Interviewer: This site sets a helix with both greasy and charged side chains beside a strand bearing acids and histidines. A binder has to cover the hydrocarbon without stranding polar groups away from water. The target is a cyclic-phosphate processing Receiver domain-containing protein from a marine sediment metagenome, and the binder is a nanobody.

Target sequence: MLVFILEDDPVRMEKFIRELSCDEIHHVETVDAGKELLLKNKYDLLLLDHDLGGEQMVDSWKQNTGYQLAKFIPKTQNKDTPCITHTCNPAGADNILSVLPHAIKVPFPSLNIAAIGEFVEQHKQGM

Starting nanobody: QVQLVESGGGSVQAGGSLRLSCAASGQISNIYLTGWFRQAPGKEREGVAALIISDGKTYYADSVKGRFTVSLDNAKNTVYLQMNSLKPEDTALYYCAAFIIFDDPKTRSIYKNYWGQGTQVTVSA

In silico complex, binder last:
């Protein structure tokens, strides 16, 4: 399982590394780095935060937000890739879902990282 | 480029103990995190214990806290899992894992996880 993670919080990233059962993680902290990887690779799972650069509750129109990356994803080979937005920003999560309707929103404190494999498998069966 | 070989699995009665070993070889200098995962029949693979190489901090799943201990012998490049007070629920295939960070010149990090082939632990009631 090849996983893409947009996350700028090193504490959350460490928890992903130690709890996520996968083969490879591509981790970015910025939208621009994320666009480059999404064009080059087909992922099995996308994990998207919204608030980047150490800011919280950031307006989605700002360039360095998960919403801006989410708007780009349909233009890539990852348009149908299973996606979870783990942001605690409710407006950011709703905006991400508006452009990625197959994504699910699970705020990070509620995210069961061990159960992510079941989510990915359910999407493969729907294909 | 990293090989992990587990050993020490077997059958034991409930309340017993086992010690798993995982020998690492190859290009091991960039290992960021090492640890143990397990997979019971019909379940997903779950993290059991982890050790951060740089500072030695350890993490445990709630189901094994106080019973399992992860440790590292740097001289032998071997990570251990001491499993005490074993329960039938601990029956699983146990995998050693090593997370390696690959150098990337930009604002991205690539974490590649290497897995052993697993060692079976069976705990009878």
């Amino acid at each position: 399982m090849l996983v893409f993670i947009l996350e700028d919080d090193p504490v959350r990233m460490e928890k992903f590394i130690r709890e996520l059962s996968c083969d490879e993680i591509h981790h970015v902290e910025t939208v621009d780095a994320g666009k480059e990887l999404l064009l080059k690779n087909k992922y099995d799972l996308l994990l998207l935060d919204h608030d980047l650069g150490g800011e919280q509750m950031v307006d989605s129109w700002k360039q360095n937000t998960g919403y801006q990356l989410a708007k780009f994803i349909p233009k890539t080979q990852n348009k149908d890739t299973p996606c979870i937005t783990h942001t605690c920003n409710p407006a950011g999560a709703d905006n991400i879902l508006s452009v990625l309707p197959h994504a699910i929103k699970v705020p990070f404190p509620s995210l069961n990282i061990a159960a992510i494999g079941e989510f990915v498998e359910q999407h493969k069966q729907g294909m | 480029q990293v090989q992990l070989v587990e050993s020490g699995g077997g059958s034991v009665q409930a309340g017993g103990s086992l010690r798993l070993s995982c020998a690492a070889s190859g290009q091991i200098s960039n290992i960021y995190l090492t640890g143990w995962f397990r997979q019971a029949p019909g379940k997903e693979r779950e993290g059991v214990a982890a050790l951060i190489i740089s500072d030695g901090k350890t993490y445990y799943a709630d189901s094994v806290k106080g019973r399992f201990t992860v440790s590292l012998d740097n001289a032998k490049n071997t990570v251990y899992l001491q499993m005490n007070s074993l329960k039938p629920e601990d029956t699983a295939l146990y995998y050693c894992a090593a997370f390696i960070i690959f150098d990337d010149p930009k604002t991205r990090s690539i974490y590649k996880n290497y897995w052993g082939q697993g060692t079976q632990v069976t705990v009878s009631a």

How should we read the results?

Designer: Every structure and outcome here is computed, and none is measured. Numbering runs sequentially along each chain, not by an antibody scheme. Each variant is built on the best design so far, the template, and compared with it.

Interviewer: What comes of changing the binder's Tyr59 to Gln and Ser109 to Asn?

Designer: Tyr59, in CDR2, hydrogen-bonds to target Glu14 and rests against Arg18 on the helix. Ser109, in CDR3, pairs its backbone with that of target His27. Predicted affinity falls sharply, and no reliable pose emerges. Losing the ring against Arg18 may matter, but either change could be responsible.

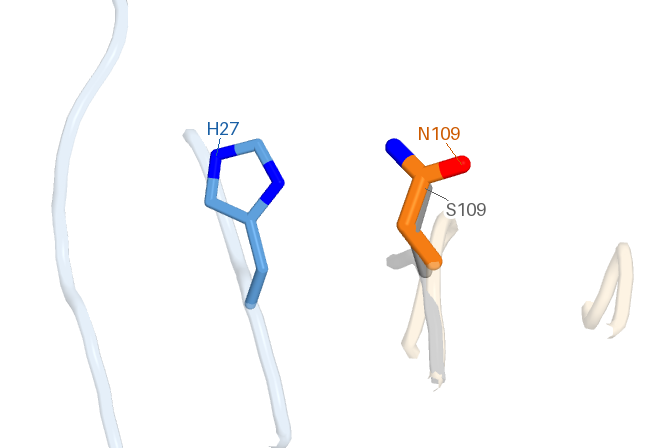
Ser109 to Asn beside target His27, with the old side chain gray, the new one orange and the target blue. Dashes in these pictures mark polar contacts in a single prediction; the description keeps to bonds found in a majority of the models.

Interviewer: And Thr107 to Val with Lys112 to Tyr?

Designer: Both sit in CDR3. Thr107 skims the target around His27 to Thr30 and Ala33, while Lys112 grazes target Asp23 and Glu24. The result is a predicted loss, with no dependable placement. Removing a positive charge near those acids is a plausible cost.

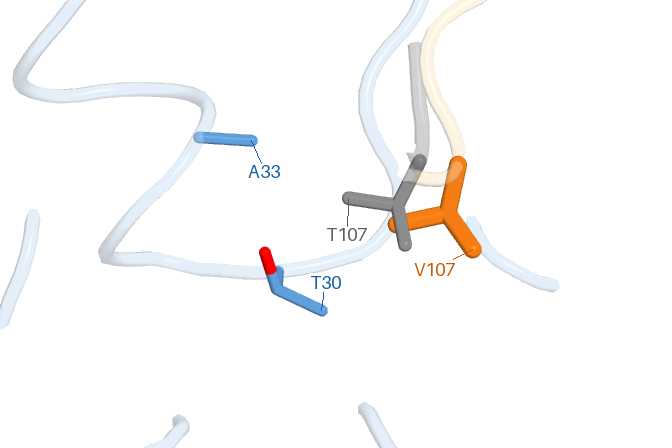
Thr107 to Val, with target Thr30 and Ala33.

Interviewer: What about Ile110 to Pro and Tyr111 to Arg?

Designer: Ile110 lies against target Glu24 and His26. Tyr111 covers target Met13, Ile17, Ile25 and His27, and shares a backbone hydrogen bond with Ile25. Predicted affinity is much lower, and the pose is uncertain. Proline may distort the paired strand, while arginine would bring charge onto a largely nonpolar patch.

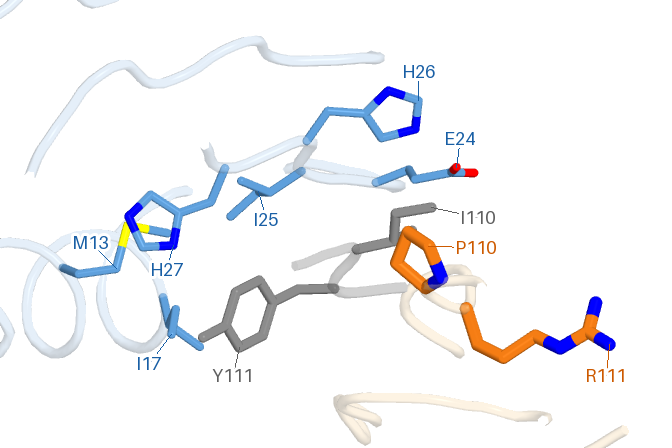
Ile110 to Pro and Tyr111 to Arg, overlaid on the earlier pose, with target Met13, Ile17 and Glu24 through His27.

Interviewer: How does Thr34 to Arg with Asn113 to Phe fare?

Designer: Thr34, in CDR1, has no persistent target contact. Asn113, in CDR3, hydrogen-bonds to the backbone of target Cys22 and pairs its main chain with Asp23. Predicted affinity decreases, leaving no trustworthy pose. Either bulky replacement might be hard to accommodate.

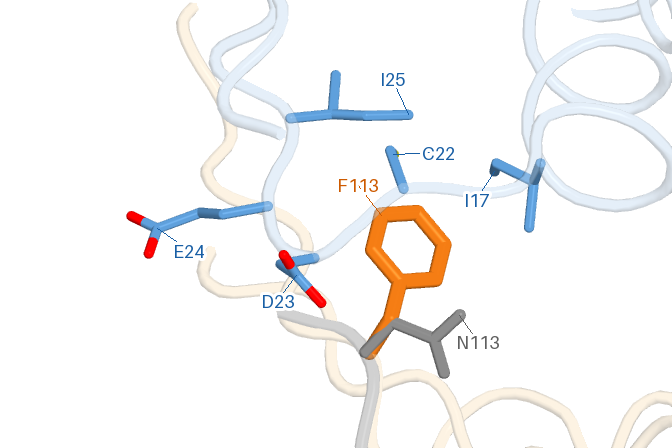
Asn113 to Phe, with target Ile17 and Cys22 through Ile25.

Interviewer: And Phe99 to His with Phe102 to Leu?

Designer: In CDR3, Phe99 leans on target Ile17, while Phe102 has no lasting partner. Predicted affinity rises, and this variant becomes the template. His99 keeps the Ile17 contact and hydrogen-bonds to its backbone, while Leu102 stays unengaged. Binder Phe37 now meets target Leu20, and binder Asn113 settles against target Cys22. A smaller residue at 99 may let the surfaces fit more closely, though neither change is tested alone.

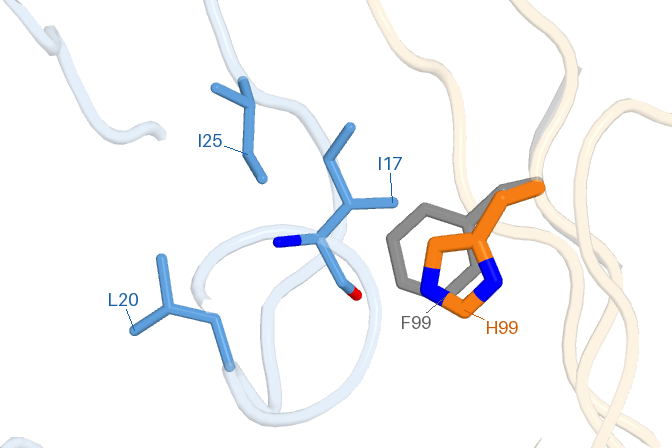
Phe99 to His, with target Ile17, Leu20 and Ile25.

Interviewer: In CDR1, what about Tyr32 to His and Leu33 to Asn?

Designer: Tyr32 hydrogen-bonds to target Glu14 and touches Ile17, and Leu33 lies on target Arg18. The pair is predicted to weaken binding. His32 keeps the hydrogen bond but loses Ile17, which Asn33 only brushes. Binder Ile52 loses its packing on Glu14, Tyr59 its hydrogen bond there, and Phe37 its contact with target Leu20. Less nonpolar surface probably loosens the fit along the helix.

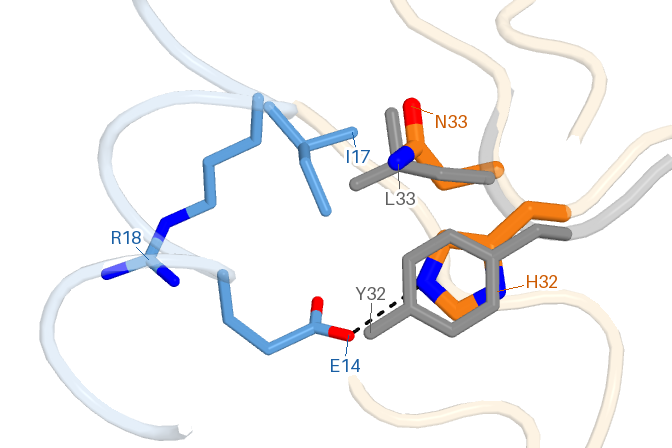
Tyr32 to His and Leu33 to Asn, with target Glu14, Ile17 and Arg18.

Interviewer: What happens with Ile52 to Val and Tyr111 to Trp?

Designer: Ile52, in CDR2, rests on target Glu14, and Tyr111 spans the helix and strand. Predicted affinity is about the same, so the template stays. Val52 scarcely reaches Glu14. Trp111 keeps target Ile17, Ile25 and the backbone bond, but gives up Met13 and His27. Binder Arg108 gains target Val28, while binder Tyr32 loses Ile17. The target's isoleucines may be the partners that matter most at 111.

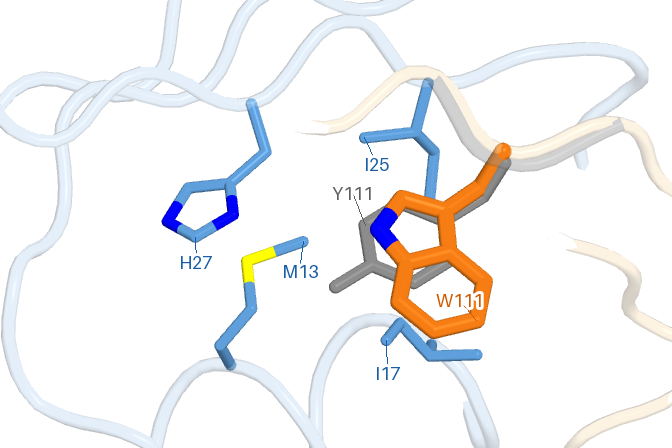
Tyr111 to Trp, with target Met13, Ile17, Ile25 and His27.

Interviewer: And Ile110 to Leu with Asn113 to Asp?

Designer: Ile110 touches target Glu24 and His26, and Asn113 bonds to and lies against target Cys22 and Asp23. There is a large predicted loss, with no credible pose. I suspect repulsion between the new aspartate and target Asp23 and Glu24, although this pair cannot isolate it.

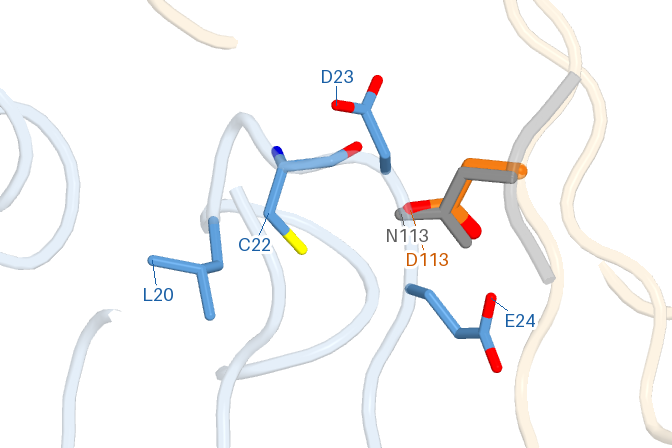
Asn113 to Asp, with target Leu20, Cys22, Asp23 and Glu24.

Interviewer: What about Tyr111 to Asp and Lys112 to Ser?

Designer: Tyr111 covers the patch around target Ile17 and Ile25, and Lys112 sits at the fringe of target Asp23 and Glu24. Predicted affinity falls steeply, and the binder cannot be placed with confidence. The likely costs are lost hydrophobic cover and a more negative loop facing an acidic strand.

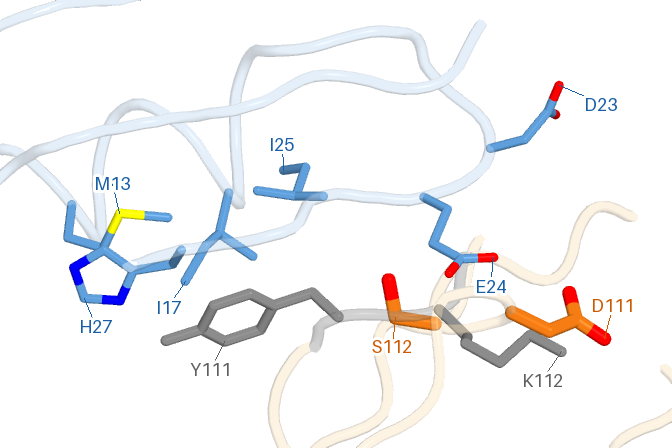
Tyr111 to Asp and Lys112 to Ser, overlaid on the earlier pose, with target Met13, Ile17, Asp23 through Ile25 and His27.

Interviewer: How about Leu33 to Ile and Tyr59 to Phe?

Designer: Both old residues touch target Arg18, and Tyr59 also bonds to target Glu14. Predicted affinity hardly moves, and neither change is kept. Ile33 contacts target Ile17 and Arg18, while Phe59 retains Arg18 without the hydrogen bond. Binder Arg108 gains a salt bridge to target Glu36, but binder Tyr32 loses its Glu14 bond and Phe37 leaves target Leu20. The bonds to Glu14 seem dispensable here, though the new contacts may compensate.

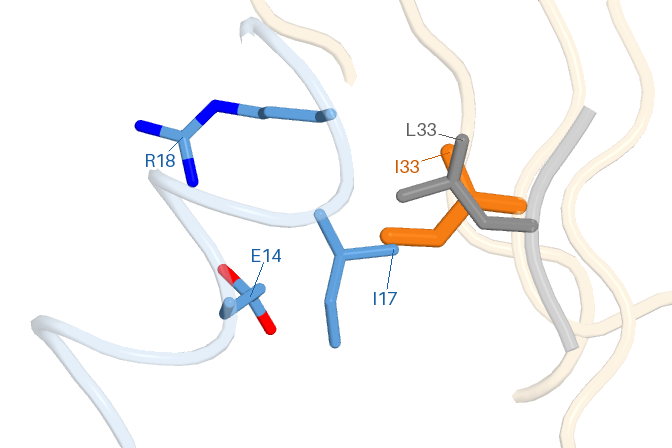
Leu33 to Ile, with target Glu14, Ile17 and Arg18.

Interviewer: And Ile52 to Tyr with Tyr111 to Ser?

Designer: Ile52 meets target Glu14, and Tyr111 lies across target Met13, Ile17, Ile25 and His27. Predicted affinity is far lower, with no reliable complex to inspect. Serine is probably too small to cover that patch, and tyrosine at 52 could crowd the helix.

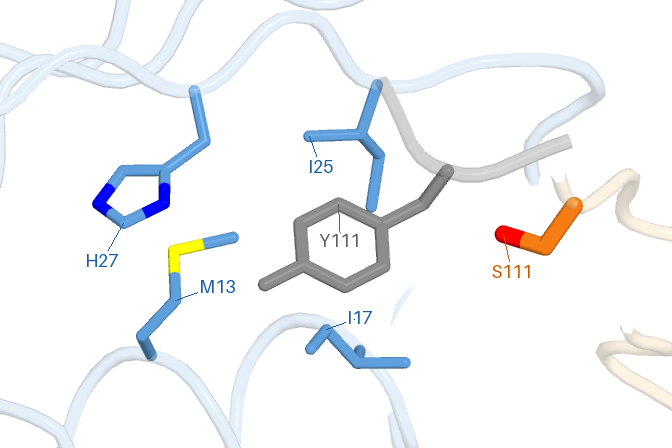
Tyr111 to Ser, overlaid on the earlier pose, with target Met13, Ile17, Ile25 and His27.

Interviewer: What comes of Lys112 to Arg and Asn113 to Ile?

Designer: Lys112 only grazes target Asp23 and Glu24, while Asn113 bonds to the backbones of target Cys22 and Asp23. Predicted affinity increases greatly, making this the new template. Arg112 forms a salt bridge with Glu24. Ile113 gives up the Cys22 hydrogen bond but keeps its main-chain pairing and lies along target Cys22 through Ile25. Binder Glu44 gains target Ala114, while Tyr111 loses target Met13 and His27. Charge pairing and broader packing may both contribute.

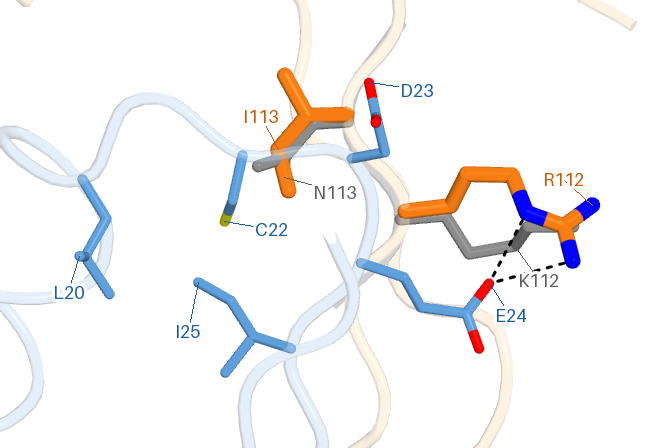
Lys112 to Arg and Asn113 to Ile, with target Leu20 and Cys22 through Ile25.

Interviewer: And Ile110 to Leu with Tyr111 to Leu?

Designer: Ile110 contacts target Glu24 and His26, and Tyr111 now rests on target Ile17 and Ile25. Predicted affinity is essentially unchanged, so the template stands. Leu110 retains only His26, and Leu111 keeps Ile17 and the backbone bond to Ile25. Binder Ala50 loses target Arg18. On this template, 111 apparently needs no ring if it stays hydrophobic. The tolerance of Leu110 also points toward Asp113 in the earlier loss.

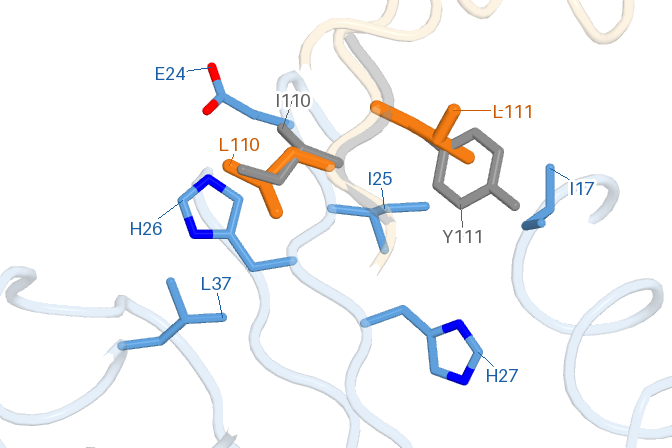
Ile110 to Leu and Tyr111 to Leu, with target Ile17, Glu24 through His27 and Leu37.

Interviewer: What about Leu33 to Pro and Leu102 to Met?

Designer: Leu33 lies against target Arg18, and Leu102 just brushes target Glu24. This variant is predicted to weaken binding greatly. Neither new residue holds a steady contact, and binder Phe37 loses target Leu20. Proline is the likelier cause, since it removes helix packing and may reshape CDR1.

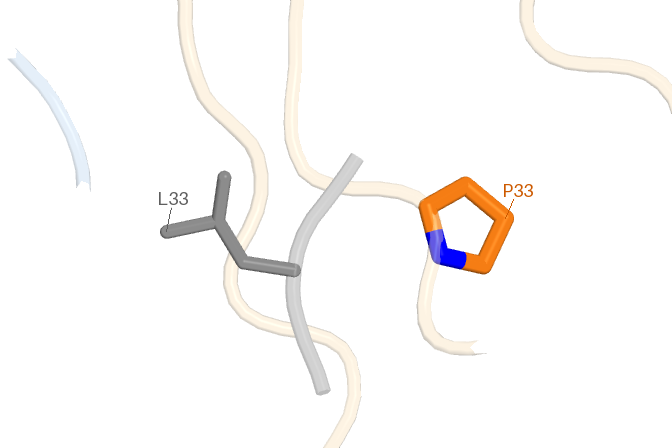
Leu33 to Pro, with the old binder overlaid on the new pose and no target residue near enough to draw.

Interviewer: And His99 to Val with Pro105 to Thr?

Designer: His99 touches target Ile17 and bonds to its backbone, while Pro105, also in CDR3, has no stable contact. The outcome is a predicted gain, and both changes are kept. Val99 rests on Ile17 without the hydrogen bond, and Thr105 remains unengaged. The contacts do not explain the gain, though a compact residue at 99 or altered loop flexibility might.

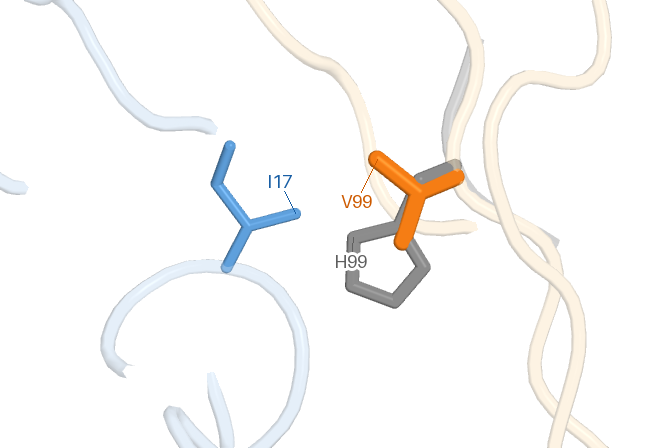
His99 to Val beside target Ile17.

Interviewer: Which design is best overall?

Designer: That latest template. Relative to the start, it carries Phe99 to Val, Phe102 to Leu, Pro105 to Thr, Lys112 to Arg and Asn113 to Ile. Its predicted affinity is far higher, and its interface is modelled with confidence.

Final nanobody: QVQLVESGGGSVQAGGSLRLSCAASGQISNIYLTGWFRQAPGKEREGVAALIISDGKTYYADSVKGRFTVSLDNAKNTVYLQMNSLKPEDTALYYCAAVIILDDTKTRSIYRIYWGQGTQVTVSA

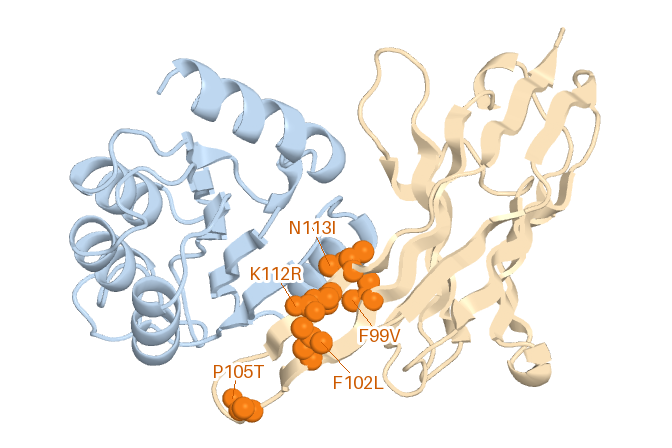
The final complex, with the target pale blue, the binder pale orange and the side chains that differ from the start as orange spheres.

Interviewer: So what does this target want from a binder?

Designer: The predictions favor a CDR3 that pairs its backbone, at 109, 111 and 113, with target His27, Ile25 and Asp23. Along it, they favor isoleucine or leucine at 110, a sizable hydrophobic residue at 111 over target Ile17, arginine at 112 facing target Glu24, and isoleucine at 113. Against the target helix, they favor a compact residue at binder position 99 on Ile17, with an aliphatic one at 33 and an aromatic one at 59 on Arg18. The framework's Phe37 and Trp115 add contacts from target Glu19 to Cys22.

They disfavor proline at binder positions 33 and 110, small polar or charged residues at 111, and added negative charge near target Asp23 and Glu24. Because the changes come in pairs, each single-position preference remains an inference.